Side-chain changes in a nanobody designed against an ASCH domain

The target is an ASCH domain-containing protein from Rhodobacterales: MVAYNFLPEFSAAIQAGEKWSTIRPNGKRAHARAGQELQLYTGMRSPRCALLLRVPCAAAMPIEIHRDAAYVNGERRDNPAYFETLAAMEGFANFGNMQAWFDRRYGLPVLDFTQIKWAWATRIEGDAA

The starting nanobody, numbered sequentially rather than by an antibody scheme: EVQLVESGGGVVQPGRSLRLSCAASGFFIRFWRMHWVRQAPGKGLEWIGNINPVGLTEYNPSLKSLVTISRDDSTNTLYLQMNSLRAEDTAIYYCARGIPGVTYDIYGLNYWGKGTLVTVSS

This is the structural model for those sequences.
Amino acid sequence: MVAYNFLPEFSAAIQAGEKWSTIRPNGKRAHARAGQELQLYTGMRSPRCALLLRVPCAAAMPIEIHRDAAYVNGERRDNPAYFETLAAMEGFANFGNMQAWFDRRYGLPVLDFTQIKWAWATRIEGDAA
Amino acid sequence: EVQLVESGGGVVQPGRSLRLSCAASGFFIRFWRMHWVRQAPGKGLEWIGNINPVGLTEYNPSLKSLVTISRDDSTNTLYLQMNSLRAEDTAIYYCARGIPGVTYDIYGLNYWGKGTLVTVSS
Repeated sequence: MVAYNFLPEFSAAIQAGEKWSTIRPNGKRAHARAGQELQLYTGMRSPRCALLLRVPCAAAMPIEIHRDAAYVNGERRDNPAYFETLAAMEGFANFGNMQAWFDRRYGLPVLDFTQIKWAWATRIEGDAA
Repeated sequence: EVQLVESGGGVVQPGRSLRLSCAASGFFIRFWRMHWVRQAPGKGLEWIGNINPVGLTEYNPSLKSLVTISRDDSTNTLYLQMNSLRAEDTAIYYCARGIPGVTYDIYGLNYWGKGTLVTVSS
């Protein structure tokens, strides 16, 4: 299983099933692969550590975010409706907010990143609780 | 360009039913929590309910027995079914796109339609 830490501002969207991916820089440790369990936390390595959600990884794909396009698994995406979908997946109010957040934190373009998706639809409709 | 366009409003007699539509463009409604909100003449905004990406609905408890929210992902259209309409249901009805993590707080709604007027009058 693979653990990911989130800023508190994403906690509500994760728990509501409205954020279902995270985009992370690649490093020495491999990211999750499809089928592995994800443990999603806020406040990791602090007294306020809380487990937000435990879900299977649905996919992990290379991603780049540019000012006018994204590249997902090497394929260029520049359709505005896709950008809004990406913003929804990442828990942002719109694509402009998402771009600004990544630009502020990392500088655009972000390269050598992975999008890790979890299965928000896997059990939400079929799980009566 | 995110756009929401409501339709189906008009004058309707008390006790009747009405279905409002909200046509969305520039995004796919299936991936967003979508809301219905209304504003009666001279009143503040009143949240009606929402539908989340997996099709689960939440309603204002005071309206739950009178309304049903649904969507058609193939036509990118949100619906509000209202039954047993009363004079107090006279309002401008808006659809709005939610912000992730905001369930019922109308302060978190960042894209709104222009609204459609429903007048319940004998």

All structures and effects on binding described here are computed predictions, not measurements.

Q: The starting nanobody is the first baseline. Its Gly101, in CDR3, makes a backbone hydrogen bond to target Glu18. What happens on changing Gly101 to Ile?

A: Predicted affinity falls sharply, and the change is dropped. The mutant cannot be placed reliably on the target, so its contacts are unknown. A branched side chain may crowd this spot or disfavor a backbone shape that glycine allows.

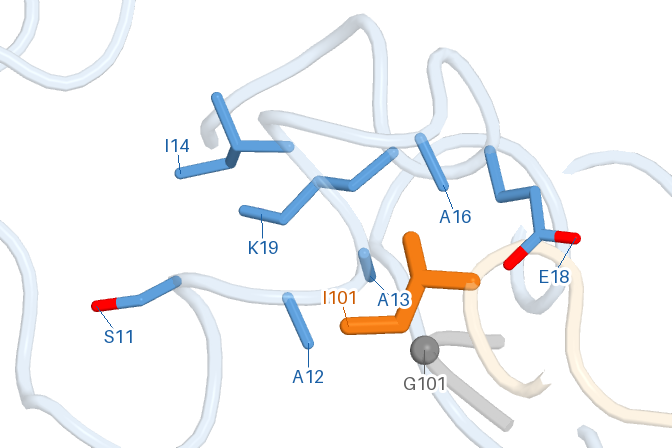
Gly101 to Ile on the baseline pose, with the old residue gray, the new one orange, and target residues including Ala13 and Glu18 blue. The close-ups each come from a single predicted structure, whose polar contacts are dashed; only those that persist from model to model count as bonds in the text.

Q: Arg97 in CDR3 forms a salt bridge with target Glu84 and a hydrogen bond to the backbone of target Ala93. How does Arg97 to His fare?

A: It comes out far behind in the prediction, with no dependable binding geometry. Histidine is shorter and mostly neutral, so it probably cannot replace either interaction.

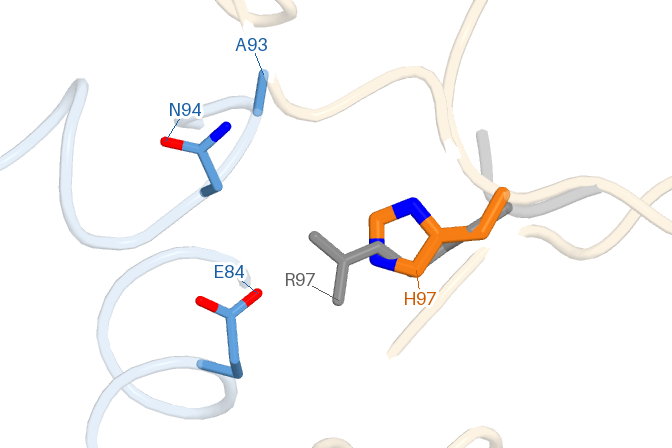
Arg97 to His on the baseline pose, near target Glu84, Ala93 and Asn94.

Q: Phe31 in CDR1 rests against target Trp20 and Thr85, while binder Arg97 links target Glu84 and Ala93. What follows from Phe31 to Val with Arg97 to Lys?

A: The pair is predicted to weaken binding greatly, and no trustworthy complex emerges. Valine offers less packing surface, and lysine keeps the charge without arginine's spread of hydrogen-bond donors. Either change could be responsible.

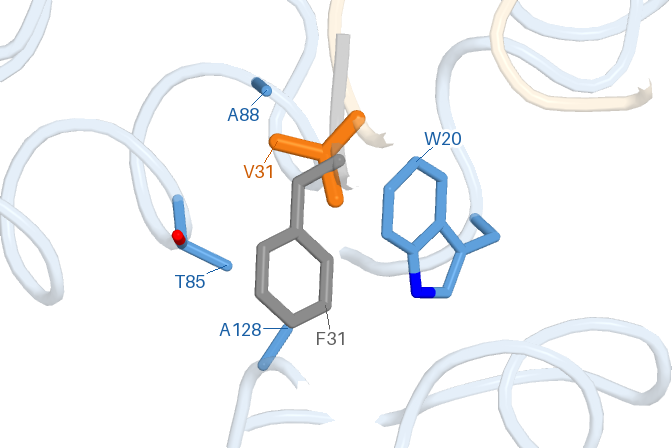
Phe31 to Val, with target Trp20, Thr85 and Ala88.

Q: Ile99 in CDR3 lies against target Ala93. What does Ile99 to Glu do?

A: It is predicted to destabilize the complex severely, leaving the nanobody's position uncertain. Pressing a carboxylate against alanine likely strips it of water without supplying a partner for its charge.

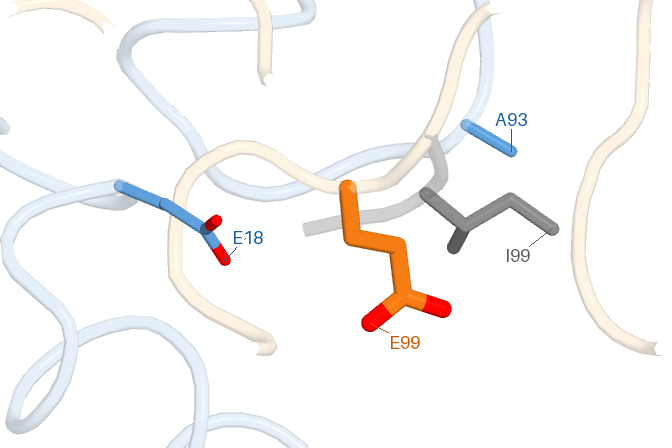
Ile99 to Glu on the baseline pose, near target Glu18 and Ala93.

Q: Val54 in CDR2 touches target Trp120. What is the effect of Val54 to Phe?

A: Predicted affinity rises, and this mutant becomes the baseline. Phe54 keeps the contact with target Trp120 and also reaches target Gly17 and Ile124. The broader ring probably covers this surface more fully, although binder Tyr111 loses its packing against target Asn94.

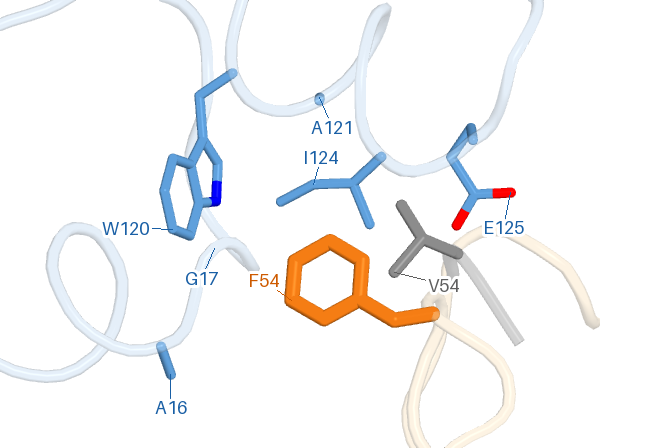
Val54 to Phe, with target Gly17, Trp120 and Ile124.

Q: Phe28 in CDR1 touches target Ala81, and binder Phe54 covers target Gly17, Trp120 and Ile124. How does Phe28 to Tyr with Phe54 to Ala compare?

A: This mutant is predicted to impair binding and is set aside. Tyr28 still meets target Ala81, whereas Ala54 has no lasting contact with the target. The missing ring at 54 is the likelier cause, though the changes are not separated.

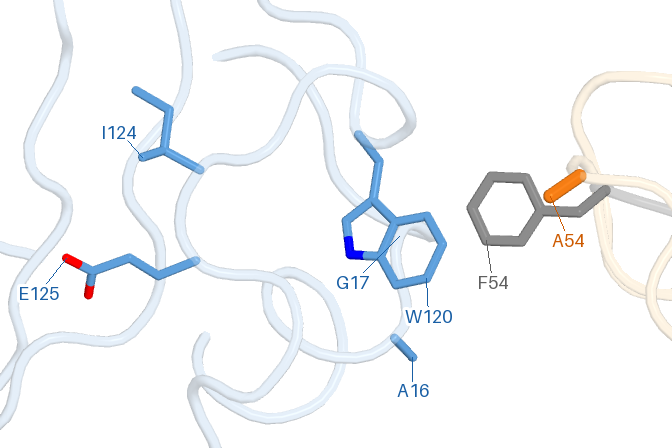
Phe54 to Ala, with target Gly17, Trp120 and Ile124.

Q: Leu56 in CDR2 has no regular partner on the target, and binder Ile99 sits against target Ala93. What about Leu56 to Ile with Ile99 to Gln?

A: Predicted affinity falls steeply, and the binding arrangement is unresolved. Suspicion rests mainly on Gln99, which makes a nonpolar contact polar, but Ile56 could contribute.

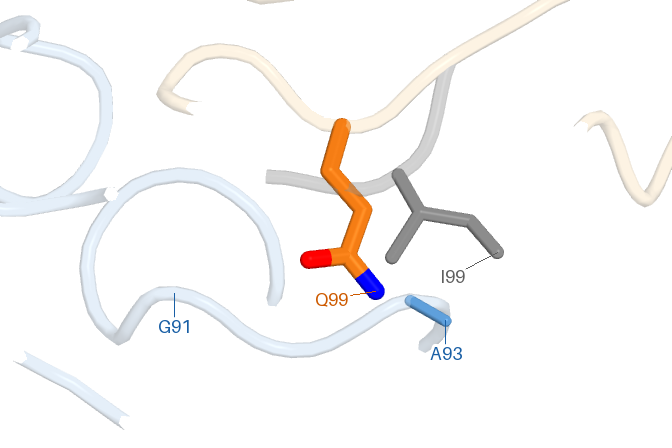
Ile99 to Gln on the baseline pose, near target Gly91 and Ala93.

Q: The backbone of binder Gly101 hydrogen-bonds to target Glu18. What comes of Gly101 to Leu?

A: The change is predicted to weaken binding greatly, with no reliable placement. Leucine branches farther from the backbone than isoleucine, so the trouble seems to be bulk or lost flexibility, wherever the branch lies.

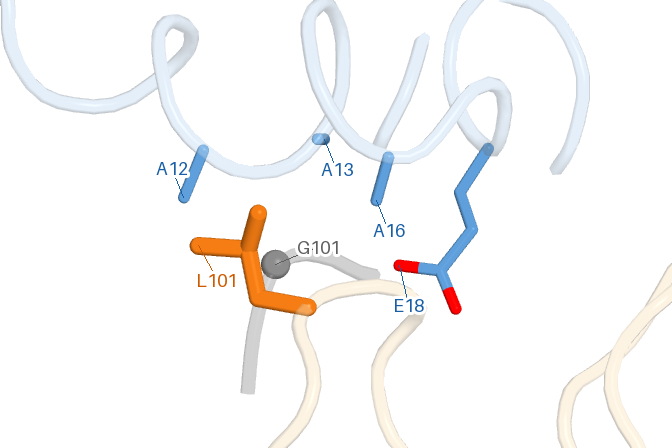
Gly101 to Leu on the baseline pose, near target Ala12, Ala13, Ala16 and Glu18.

Q: Binder Phe28 and Ile99 touch target Ala81 and Ala93, respectively. What results from Phe28 to Tyr with Ile99 to Gln?

A: The mutant comes out far behind in the prediction, and its contacts cannot be assigned. Tyr28 keeps its contact when paired with Ala54, while both Gln99 mutants fare very poorly. That points to position 99 without proving it.

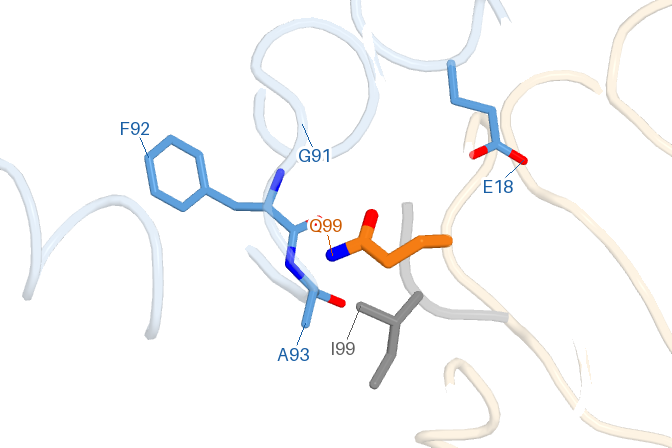
Ile99 to Gln on the baseline pose, near target Gly91, Phe92 and Ala93.

Q: Pro100 in CDR3 nestles against Gly91 and Phe92 in a target loop. How does Pro100 to Glu perform?

A: It is predicted to impair binding severely and yields no credible bound structure. Proline likely provides both a compact nonpolar surface and a fixed bend in CDR3, and flexible, charged glutamate offers neither.

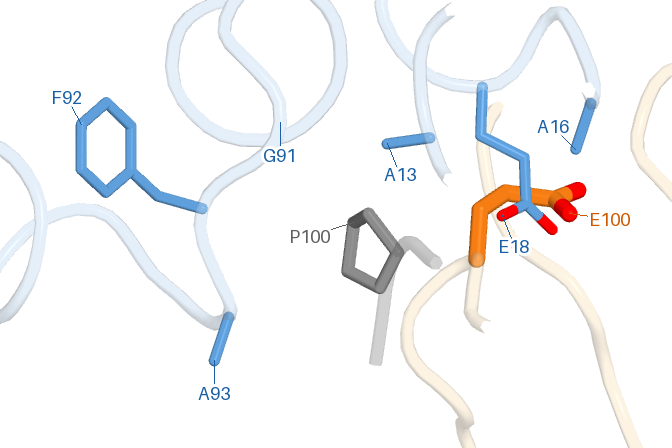
Pro100 to Glu on the baseline pose, near target Glu18, Gly91 and Phe92.

Q: Binder Arg97 pairs with target Glu84 and hydrogen-bonds to the target backbone at Ala93. What happens with Arg97 to Gln?

A: A large fall in affinity is predicted, with no settled orientation on the target. Glutamine can donate hydrogen bonds, but apparently that cannot make up for arginine's charge and reach.

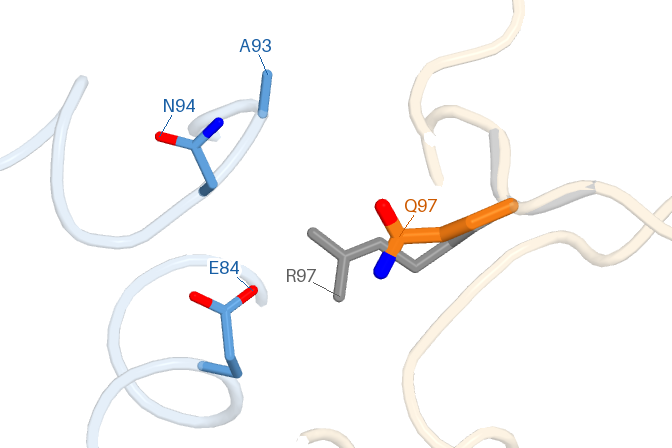
Arg97 to Gln on the baseline pose, near target Glu84, Ala93 and Asn94.

Q: In the present baseline, CDR2's Pro53 makes no consistent target contact, while its neighbor Phe54 touches target Gly17, Trp120 and Ile124. What do Pro53 to Arg and Phe54 to Tyr do together?

A: They are predicted to strengthen binding, and both enter the baseline. Arg53 lies against target Trp20, Tyr54 against target Gly17 and Trp120, and each hydrogen-bonds to the Gly17 backbone. The contact with target Ile124 goes, while binder Tyr111 regains its packing against target Asn94. The new bonds may anchor CDR2, but this mutant alone cannot divide the credit.

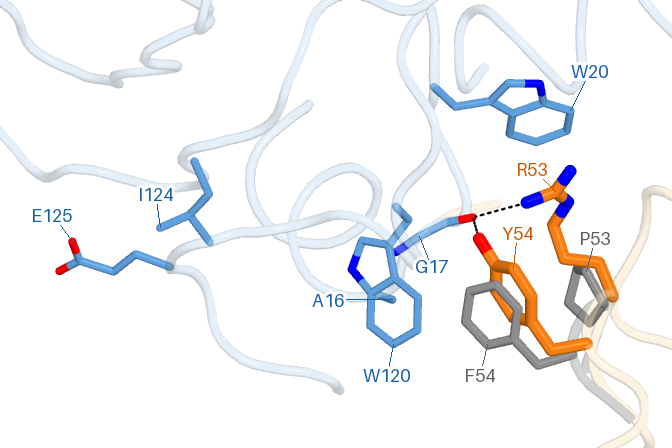
Pro53 to Arg and Phe54 to Tyr, with target Gly17, Trp20 and Trp120.

Q: Binder Tyr54 now hydrogen-bonds to the target backbone at Gly17 and touches both that residue and target Trp120. Where does Tyr54 to Phe land?

A: It comes out ahead in the prediction and becomes the baseline, although Phe54 retains only the contact with target Trp120. The contacts do not explain the gain, and perhaps the hydroxyl costs more to remove from water than its bond repays. This design differs from the earlier Phe54 baseline only by Arg53, which can now be credited with a predicted benefit.

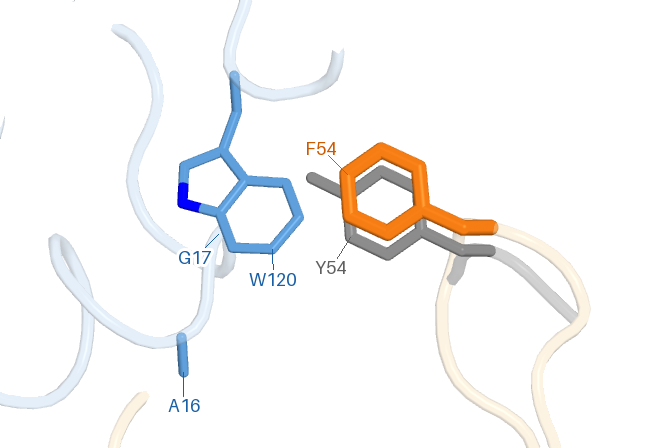
Tyr54 to Phe, with target Ala16, Gly17 and Trp120.

Q: Binder Arg97 engages target Glu84 and Ala93, and binder Gly101 bonds to target Glu18. How does Arg97 to Asn with Gly101 to Phe fare?

A: The combination is predicted to destabilize the complex greatly, and no convincing fit is found. A short, neutral residue at 97 and a bulky one at 101 each resemble unfavorable single changes, so either might suffice.

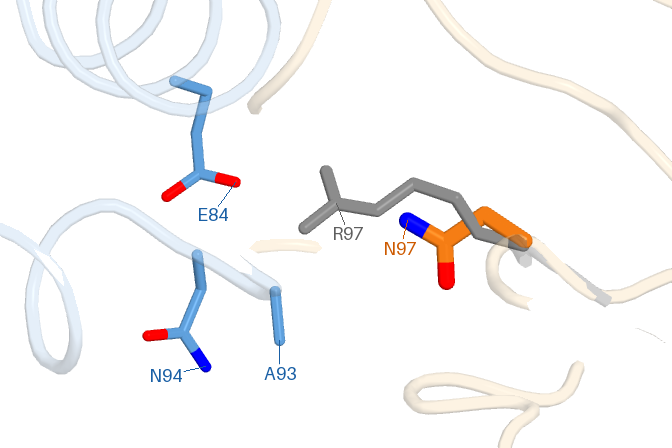
Arg97 to Asn on the baseline pose, near target Glu84, Ala93 and Asn94.

Q: Binder Arg53 leans on target Trp20 and hydrogen-bonds to the target backbone at Gly17. What is the effect of Arg53 to Val?

A: Predicted affinity falls, so Arg53 stays. Val53 touches target Glu18 and Trp120 instead, and binder Phe54 picks up target Gly17 and Ile124. Meanwhile, binder Asn110 loses its hydrogen bond to the target backbone at Ala93, and binder Tyr111 its packing against target Asn94. The added packing apparently cannot repay these losses and those at 53.

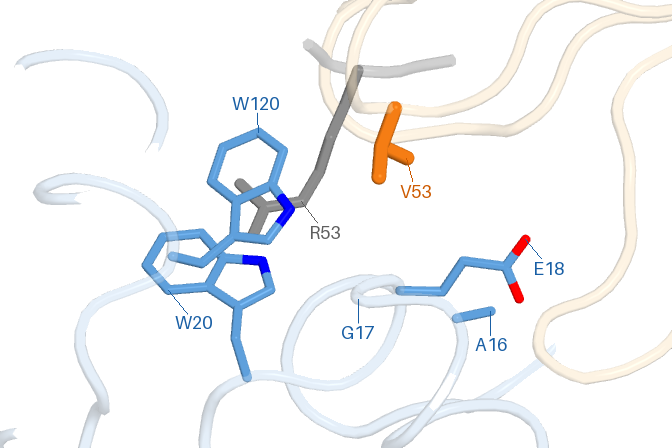
Arg53 to Val, with target Gly17, Glu18, Trp20 and Trp120.

Q: Binder Arg53 contacts target Gly17 and Trp20, and binder Gly101 bonds to target Glu18. What follows from Arg53 to Phe with Gly101 to Tyr?

A: Binding is predicted to weaken drastically, and the structure is too uncertain to read. Bulk at 101 is a likely cause, given isoleucine and leucine there, and losing arginine's hydrogen bond may add to it.

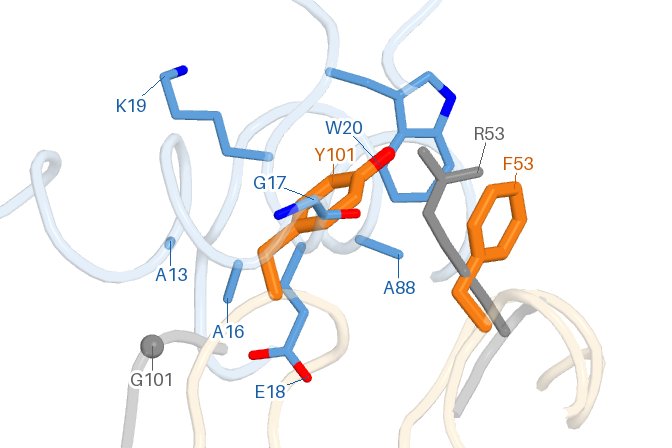
Arg53 to Phe and Gly101 to Tyr on the baseline pose, near target Gly17, Glu18 and Trp20.

Q: Ile106 in CDR3 has no sustained contact with the target. What does Ile106 to Thr do?

A: Predicted affinity is essentially unchanged, and the baseline keeps Ile106. Thr106 finds no regular partner either, which probably explains why a smaller, polar residue is tolerated.

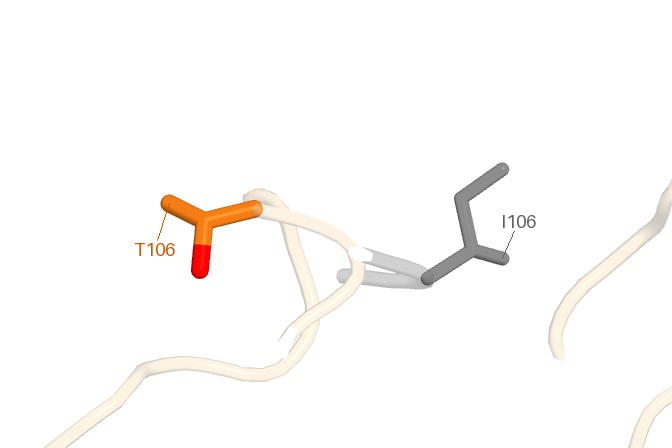
Ile106 to Thr, with the baseline overlaid on the mutant's pose and no target residue near enough to draw.

Q: Binder Arg97 joins target Glu84 and Ala93, while Tyr111 in CDR3 both hydrogen-bonds to and rests on target Asn94. How does Arg97 to Tyr with Tyr111 to Arg compare?

A: It comes out far behind in the prediction, without a well-defined complex. Tyrosine cannot form the salt bridge, and arginine at 111 does not appear to stand in for it, though each change's share is unknown.

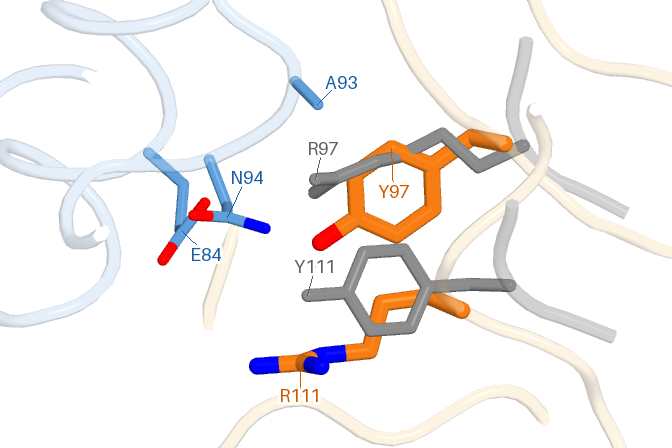
Arg97 to Tyr and Tyr111 to Arg, with target Glu84, Ala93 and Asn94.

The best design of the series carries Pro53 to Arg and Val54 to Phe. It comes out far ahead of the starting nanobody in the prediction, and its interface is modelled with confidence.

Its sequence is: EVQLVESGGGVVQPGRSLRLSCAASGFFIRFWRMHWVRQAPGKGLEWIGNINRFGLTEYNPSLKSLVTISRDDSTNTLYLQMNSLRAEDTAIYYCARGIPGVTYDIYGLNYWGKGTLVTVSS

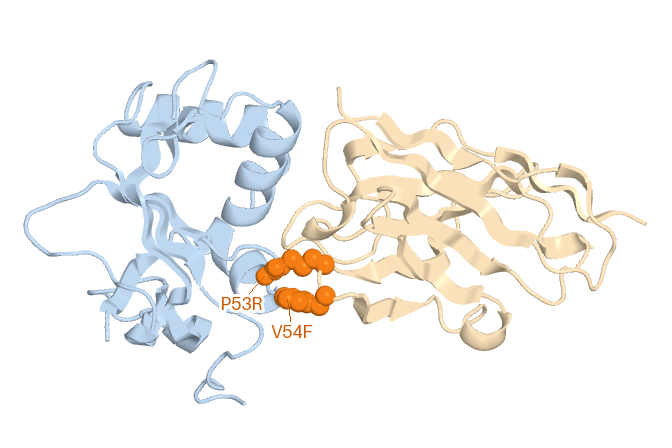
The whole final complex, with the target pale blue, the binder pale orange, and binder Arg53 and Phe54 as orange spheres.

Against this target, the predictions favor a CDR3 built around Arg97, whose long, positive side chain reaches both target Glu84 and the Ala93 backbone. They also favor nonpolar Ile99 and Pro100 against the target loop from Gly91 to Ala93, and glycine at 101, whose backbone bonds to target Glu18. In CDR2, they prefer arginine at 53 for target Gly17 and Trp20, and an aromatic ring at 54 for target Trp120, with phenylalanine ahead of tyrosine.

Other modelled contacts are not probed by single changes. Binder Val2, Phe27, Phe28, Phe31 and Trp32 line the target helix bearing Ala81, Glu84, Thr85 and Ala88. Binder Arg33 forms a salt bridge with target Glu18, and binder Asn110 and Tyr111 hydrogen-bond to target Ala93 and Asn94, respectively.

The predictions argue most strongly against replacing binder Arg97, placing glutamate at 99 or 100 (and probably glutamine at 99), and adding bulk at 101. Small side chains at 53 and 54 appear less costly but still unfavorable, while position 106 accepts threonine with little predicted effect.